# Mutating a nanobody against ExbD/TolR

A tyrosine stands out on one helix of the target, the biopolymer transport protein ExbD/TolR from Oxalobacteraceae. It offers a binder both a ring to pack against and a hydroxyl for hydrogen bonding. Every structure and binding change described here came from computation, and none was measured.

Target sequence: MVNIDIDFDGTILWDGNVIPDHASLEEHMRAVAAIPDQPEMHLRPNKLVAYKTVASVMAAAQRLGVTKIGMVGNEQFVD

Starting nanobody: QVQLQESGGGLVQAGGSLRLSCAASRSISDADSMNWYRQPPGMQRELVATIFRGGITFYADSVKGRFTISRDRARNTVYLQMNSLKPEDTGVYYCNALYYDPSLDDLDSYWGQGTQVTVSS

Backbone model:
């Protein structure tokens, strides 16, 4: 299982390790997508993070072939 | 340029149901997410439900188990089935679509005009 945390300022942590940019995030996701029996991935956004930031991470995962990803927690997103 | 048009709002008694529709001018199969927001009277607009390109859904806690987002790719339409409606569900409901723009490495956001939902006690 992989945990992706998105902090209030949009910082992404992959199993607790900071992902410095979008290219690194995509590299991690490509590696997961290459695994025949993909691990479950839990996307855990901070309650204060903008929905668009969360949506960008989910969109990248889906474009790169991650099939076992879900959003965890009780989130309210305001606009 | 994407145009979204909501319909299906109206007045309903508490405990009732409504089905909202959102017709899109661009293929919803190309959207990274299709979203429903609502704006209660005097409050900020809040996300209600999301369906992502791959079919994964997300719901605000306040509507889980009562609302269902779905899509019909052939009709290019997104739906929000709202069951067991409560007065606190009253507000203007907006359809929103996010499309990835690889040239900007960002999501473009498009909004409908909104449809009023009023739930009386």
């Amino acid at each position: 299982m992989v945990n992706i945390d998105i902090d209030f300022d949009g910082t992404i942590l992959w199993d607790g390790n900071v992902i410095p940019d979008h290219a690194s995030l995509e590299e991690h996701m490509r590696a997961v997508a290459a695994i025949p029996d993909q691990p479950e991935m839990h996307l855990r956004p901070n309650k204060l993070v903008a929905y668009k930031t969360v949506a960008s991470v989910m969109a990248a995962a889906q474009r790169l072939g991650v099939t076992k990803i879900g959003m965890v927690g009780n989130e309210q997103f305001v606009d | 340029q994407v145009q979204l048009q909501e319909s299906g709002g109206g007045l309903v008694q508490a405990g009732g149901s409504l089905r909202l529709s959102c017709a899109a001018s661009r293929s919803i199969s190309d959207a990274d997410s299709m979203n429903w927001y609502r704006q209660p009277p005097g409050m900020q607009r809040e996300l209600v439900a999301t369906i992502f390109r791959g079919g994964i859904t997300f719901y605000a806690d306040s509507v889980k188990g009562r609302f269902t987002i779905s899509r019909d790719r052939a009709r290019n339409t997104v739906y929000l089935q709202m069951n067991s409606l409560k007065p606190e569900d009253t507000g203007v409901y907006y359809c929103n679509a996010l499309y990835y723009d690889p040239s900007l490495d960002d999501l473009d956001s498009y909004w409908g005009q909104g449809t009023q939902v009023t739930v009386s006690s």

Numbering runs sequentially along each chain, without an antibody scheme. The tyrosine, target Y51, began surrounded by binder S33, N35, L47, T50 and L98. CDR2 covered target M58, I69 and M71, CDR3 lay along the helix, and the framework held the target's tail at F77 and D79. All mutations were in the binder, and each variant was compared with the template, the best design up to then.

## R53F+F58P

With R53F+F58P, predicted affinity was much lower, and the model could not place the binder reliably. In CDR2, R53 had only grazed target Q62, but F58 had rested against target M71, E75 and F77. Proline removes that ring and constrains the backbone, making it the likelier culprit.

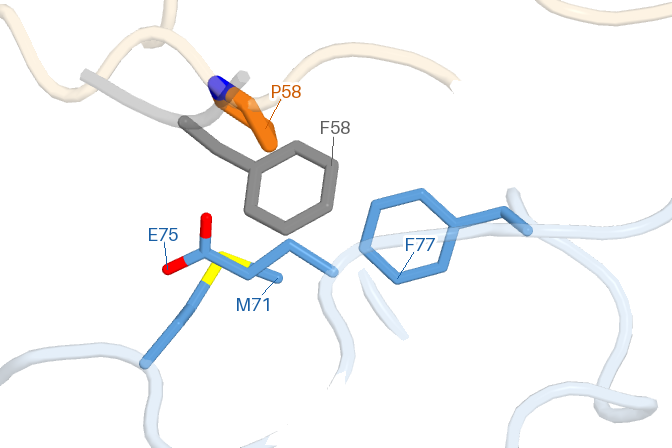
F58P beside target M71, E75 and F77, with the old side chain gray, the new one orange and target residues blue. Only one of the repeated predictions is pictured each time, with dashes for its possible hydrogen bonds; the text counts only contacts that most of the models share.

## F52I+Y100R

F52I+Y100R was expected to be a far weaker binder, and its pose was uncertain. Binder F52 had covered target A55, M58 and M71, while Y100 in CDR3 had leaned on target R63. Branched isoleucine may fit the first patch poorly, and arginine would bring two positive charges together.

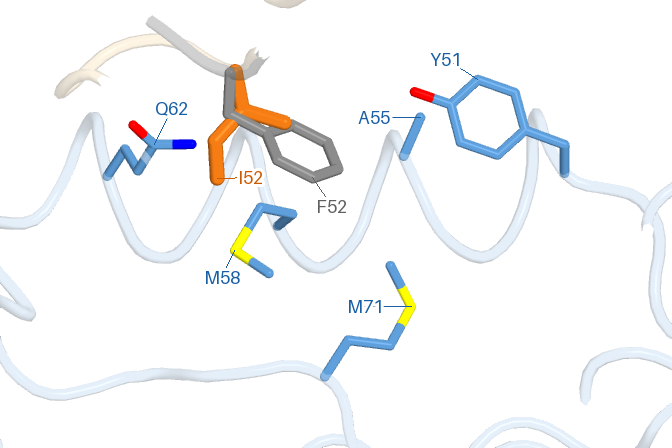
F52I, laid onto the template's pose, near target A55, M58 and M71.

## S33G+Y100R

S33G+Y100R was predicted to be strongly deleterious, again without a dependable pose. Glycine removed the CDR1 hydroxyl that had bonded to target Y51. Y100R had now appeared in two poor variants, though never alone.

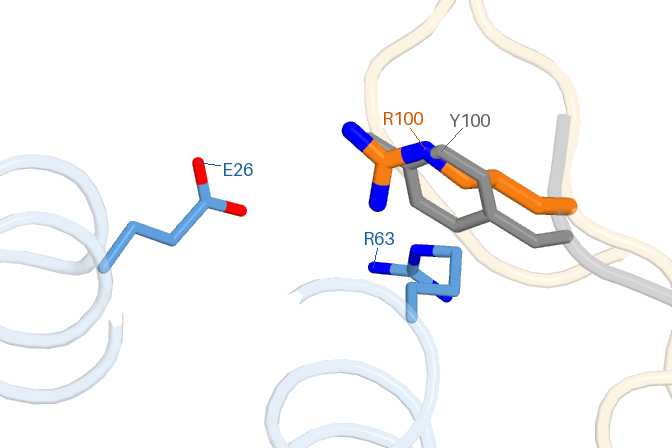
Y100R near target E26 and R63.

## T50A+F52L

T50A+F52L improved the modelled interface and became the template. In CDR2, A50 still touched target Y51 without threonine's hydrogen bond, and L52 kept only target M58. Binder N35 also lost its bond to Y51, but binder F58 now reached that ring and D106 bonded to target S56. The smaller side chains may have let their neighbors settle differently.

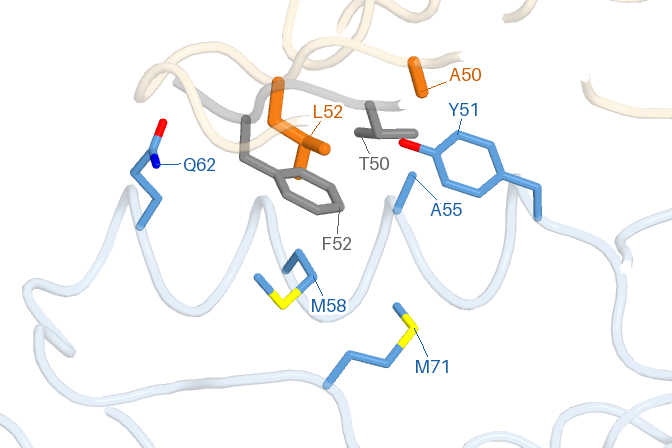
T50A+F52L with target Y51, A55, M58 and M71.

## G54A+F58P+Y100W+L107R

Predicted binding was far weaker for G54A+F58P+Y100W+L107R, which found no convincing placement. Besides repeating the proline, it altered binder G54, whose backbone had bonded to target Q62, and enlarged the ring beside target R63. Binder L107 had rested on target A55 and S56, where arginine may sit badly so near target K52.

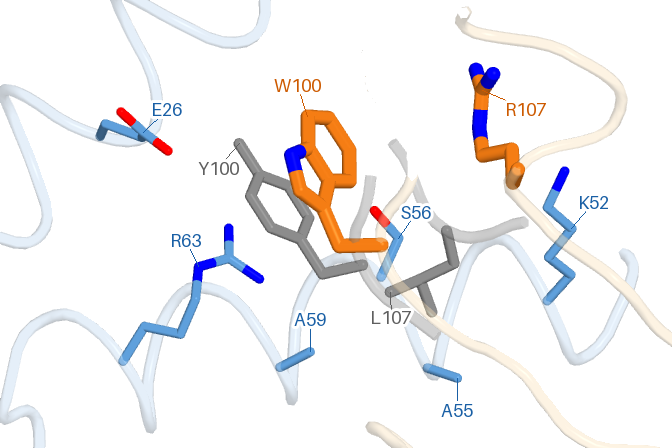
Y100W+L107R, laid onto the template's pose, near target K52, A55, S56 and R63.

## S33F+G54L

Under S33F+G54L the modelled interface deteriorated sharply. Binder F33 traded a hydrogen bond to target Y51 for packing against target Y51, A55 and M58, and L54 added side-chain contact with target Q62. Meanwhile, framework R45 and L47 lost their backbone bonds to the target's tail. Extra bulk may have disturbed the fit despite adding contacts.

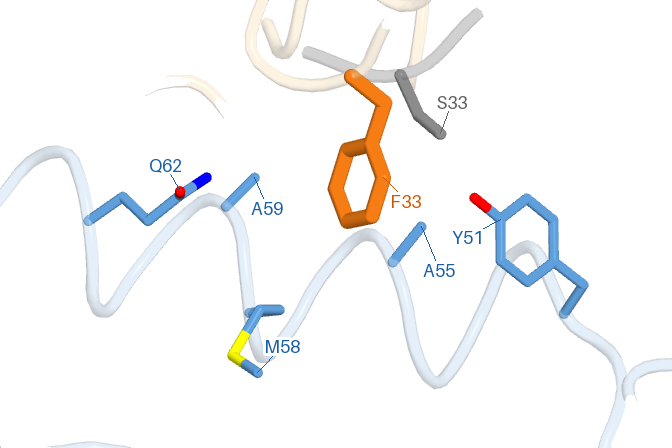
S33F with target Y51, A55 and M58.

## L52S+L107F

L52S+L107F had much lower predicted affinity and no trustworthy pose. Serine offered little to target M58, which binder L52 had covered. A rigid ring at binder position 107 may also have crowded target A55 and S56.

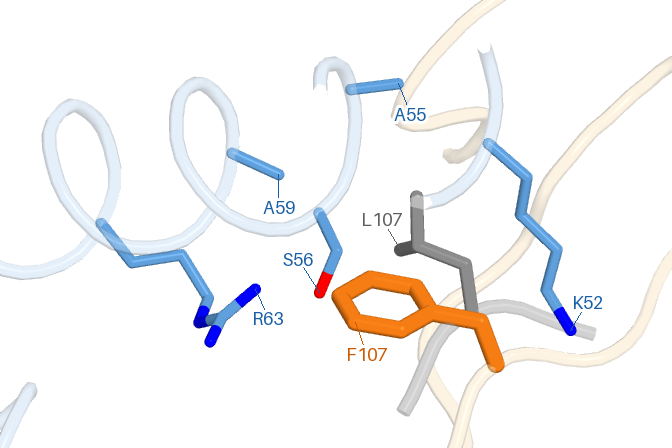
L107F, laid onto the template's pose, near target K52, A55 and S56.

## G54L+D105T

G54L+D105T was expected to be a stronger binder and was carried forward. Binder L54 kept the backbone bond to target Q62 and added packing against it. In CDR3, T105 gave up aspartate's hydrogen bond to target H22 but removed a negative charge near target E26. Either could have helped, and the result cast suspicion on S33F in the earlier pairing.

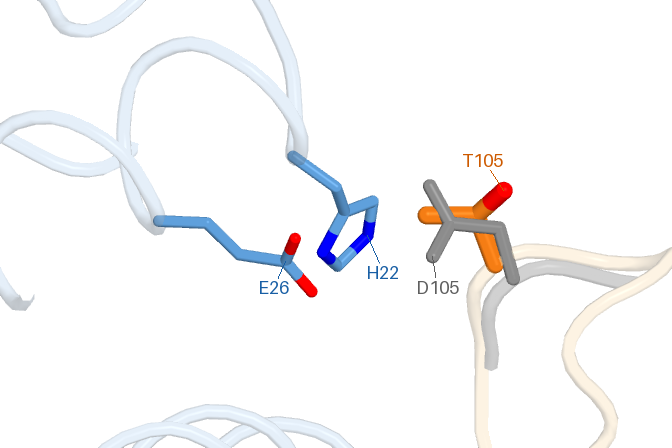
D105T beside target H22 and E26.

## D32S+T57L

For D32S+T57L, predicted binding was much weaker. In this template, D32 of CDR1 had touched target A59 and formed a salt bridge with target R63, whereas serine only brushed A59. Binder position 57 made no lasting contact before or after, and L54 lost its bond to target Q62. The missing charge plausibly contributed.

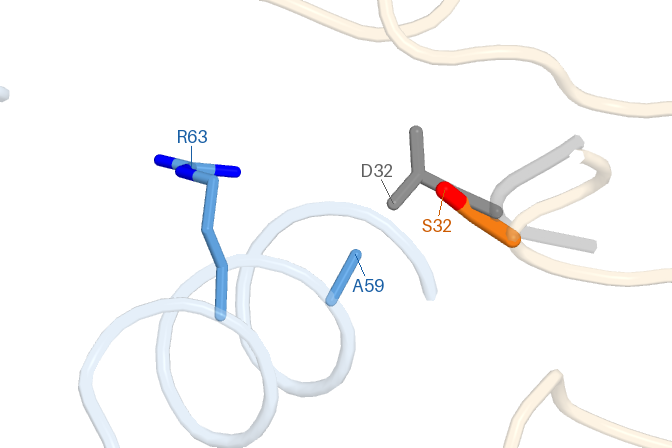
D32S beside target A59 and R63.

## S33R+L54G

S33R+L54G was predicted to be highly deleterious, leaving the pose unresolved. Glycine gave up the packing against target Q62, but earlier templates had docked with it. Suspicion therefore fell more on the long arginine replacing the small hydrogen-bond partner of target Y51.

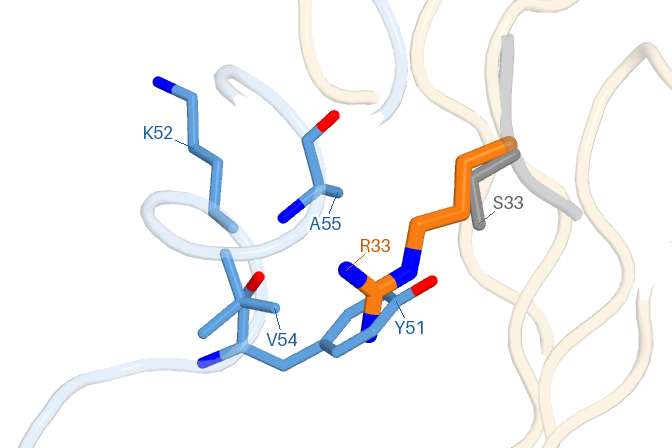
S33R, laid onto the template's pose, near target Y51, K52 and A55.

## D32Y+D106Y

Predicted affinity fell steeply with D32Y+D106Y, and no clear complex emerged. Binder D32 had paired with target R63, and binder D106 had bonded to target S56. Bulky, neutral rings probably suited this polar face of the helix poorly.

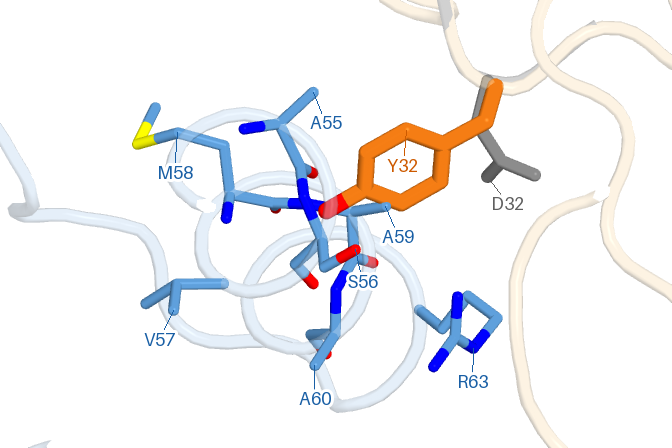
D32Y, laid onto the template's pose, near target A59 and R63.

## L52G+Y100E+T105L+L107M

L52G+Y100E+T105L+L107M was expected to be a much weaker binder and could not be docked with confidence. Glycine removed the side chain covering target M58 and Q62. The CDR3 mutations altered packing on target A55, S56, A59 and R63, plus a faint contact with target H22. Any attraction between binder E100 and target R63 evidently did not compensate.

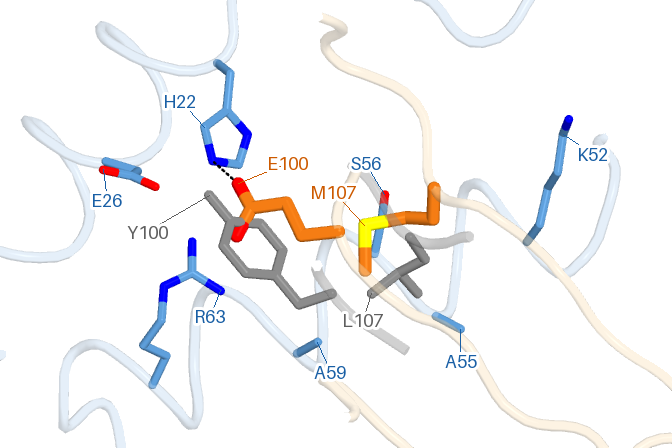
Y100E+L107M near target A55, S56, A59 and R63.

## L52F+I56V+T57L+F58M

With L52F+I56V+T57L+F58M, predicted affinity was higher, and this variant became the template. The pose shifted. The restored binder F52 covered target Y51, A55 and M58, and V56 packed against target M58, I69 and M71, where isoleucine had made only glancing contacts. Binder L57 reached target Q76 and V78, while binder M58 met target Y51, V54 and M71.

Framework R45 and L47 lost their bonds to the tail, but binder N35 regained its bond to target Y51, and the backbones of D32 and R53 bonded to target Q62. The CDR2 side chains seem to have fitted the hydrophobic surface as a set, since L57 had found no partner in the old pose.

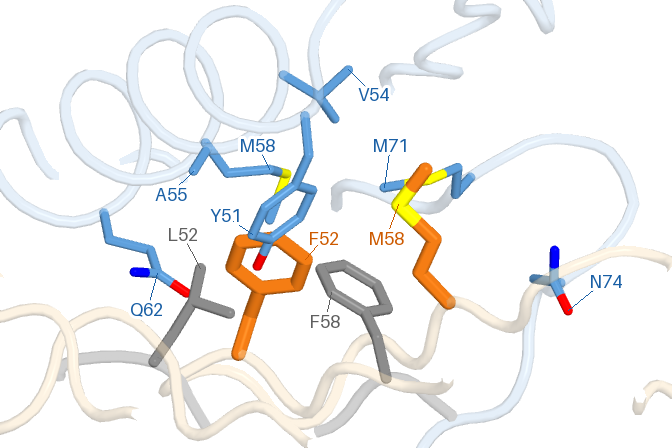
L52F+F58M with target Y51, V54, A55, M58 and M71.

## D32E+S33K+Y59F+Y100F

D32E+S33K+Y59F+Y100F gave far weaker predicted binding and an indeterminate pose. The CDR1 mutations lengthened side chains that had sat against target A59 and Y51, possibly crowding them. The others removed hydroxyls from binder tyrosines touching target N74 and R63.

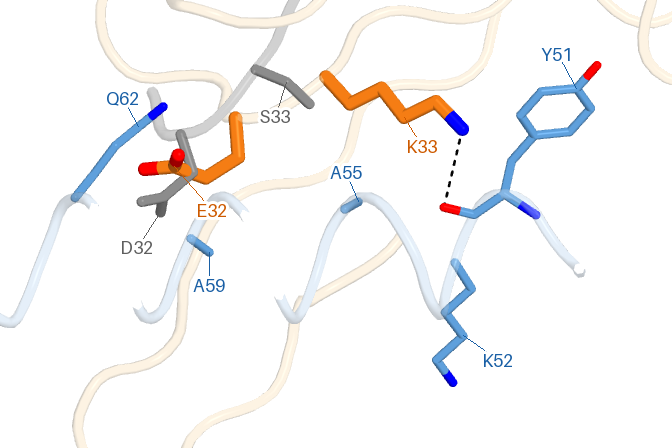
D32E+S33K near target Y51, A59 and Q62.

## N35W+R53S+G55F+Y59Q

The modelled interface deteriorated greatly with N35W+R53S+G55F+Y59Q, to the point that no pose was credible. Binder N35, R53 and Y59 had bonded to target Y51, Q62 and N74, respectively. Binder G55 had paired backbone to backbone with target V78, a close approach that may leave no room for a ring.

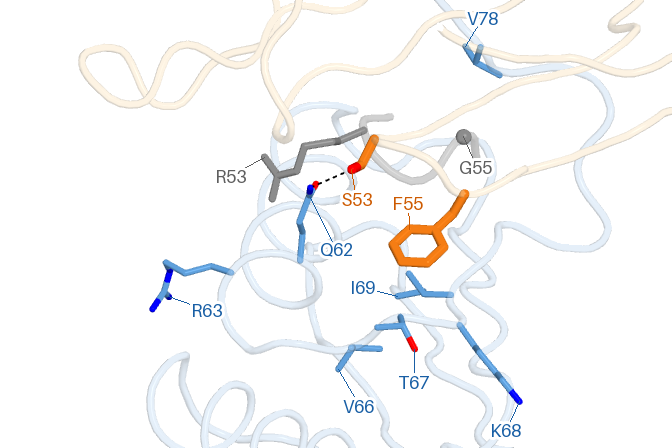
R53S+G55F near target Q62 and V78.

## L54G+V56I+L57T+M58F

L54G+V56I+L57T+M58F, all reversions to starting residues, had much lower predicted affinity. The pose shifted, and binder R45 regained target D79. However, G54 lost side-chain packing on target Q62, I56 kept only target I69, and T57 lost contact. Binder F58 left target Y51 and V54 for E75 and F77, and S33 lost its bond to Y51. The old grip on the tail apparently could not replace the CDR2 packing.

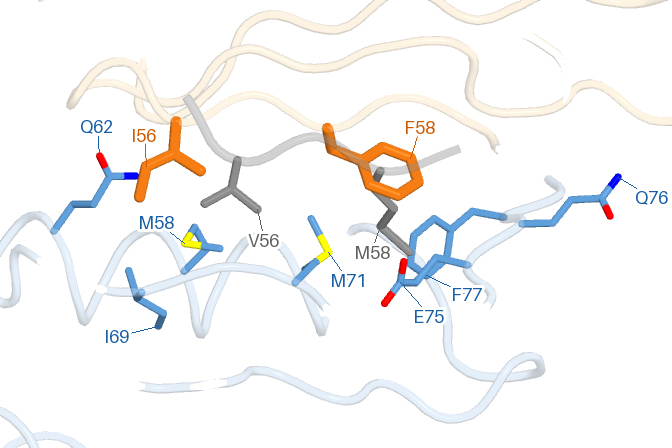
V56I+M58F with target M58, I69, M71, E75 and F77.

## F52W+G55W+Y100Q+L107H

F52W+G55W+Y100Q+L107H was predicted to be very deleterious. In a shifted pose, binder W52 bonded to target Y51 and spread along the helix, but S33 lost its own bond there. Binder W55 lost the pairing with target V78, while Q100 and H107 scarcely reached target R63 and A59. One well-connected tryptophan apparently did not offset these losses.

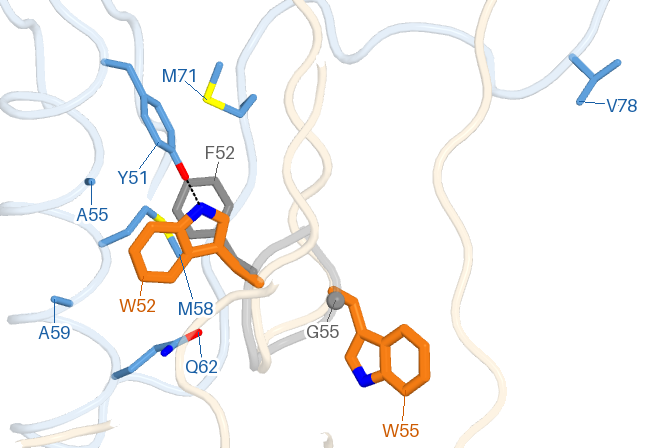
F52W+G55W with target Y51, A55, M58, Q62 and V78.

## L54I+Y100H

Predicted binding was weaker with L54I+Y100H, though the drop was less severe. Binder I54 kept target Q62 and added target M58, and H100 still touched target R63. Binder V56 lost target I69, but the contacts otherwise explain little.

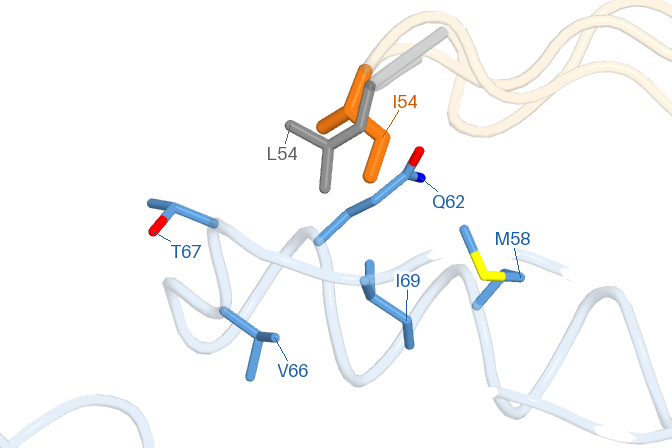
L54I with target M58, Q62 and I69.

## V56L+L107H

V56L+L107H was expected to be a far weaker binder. Binder L56 kept target M58 but lost I69 and M71, and H107 left target A55 and A59 for K52 and S56. Bonds from binder S33 to target Y51, and from D32 and R53 to target Q62, disappeared. The longer leucine may have unseated CDR2, although histidine could share the blame.

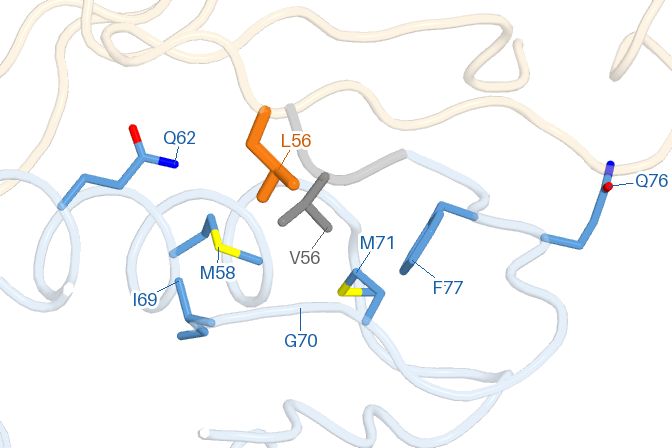
V56L with target M58, I69 and M71.

## What the predictions favor

The best design carried T50A+G54L+I56V+T57L+F58M+D105T, with binder position 52 back to phenylalanine. Its predicted binding was far stronger than that of the starting nanobody, and its modelled pose was confident.

Final sequence: QVQLQESGGGLVQAGGSLRLSCAASRSISDADSMNWYRQPPGMQRELVAAIFRLGVLMYADSVKGRFTISRDRARNTVYLQMNSLKPEDTGVYYCNALYYDPSLTDLDSYWGQGTQVTVSS

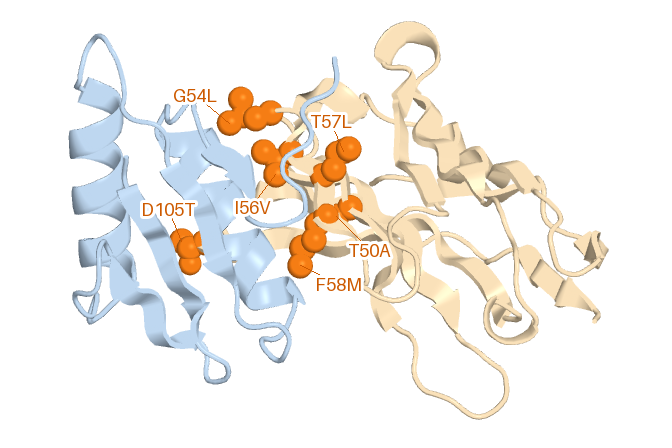
The final complex, with the target pale blue, the binder pale orange and side chains that differ from the start as orange spheres.

Because mutations always came in groups, these preferences are inferences. Around target Y51, the predictions favored small hydrogen-bonding residues at binder S33 and N35, with A50 alongside. The hydrophobic surface formed by target V54, A55, M58, I69 and M71 suited a closely fitted CDR2: F52 (or leucine in an earlier pose), compact V56 and flexible methionine at 58.

Target Q62 took backbone bonds from binder D32, R53 and L54. The target's tail was held by binder G55 and L57, with framework R71 and R73 pairing with target D79. In CDR3, the predictions favored Y100 against target R63, L107 over the helix alanines and, tentatively, a neutral residue at 105.

Changes to avoid on this evidence were replacing binder D32, S33, Y100 or L107, adding bulk at 55, placing proline at 58 and stripping position 52 down to serine or glycine.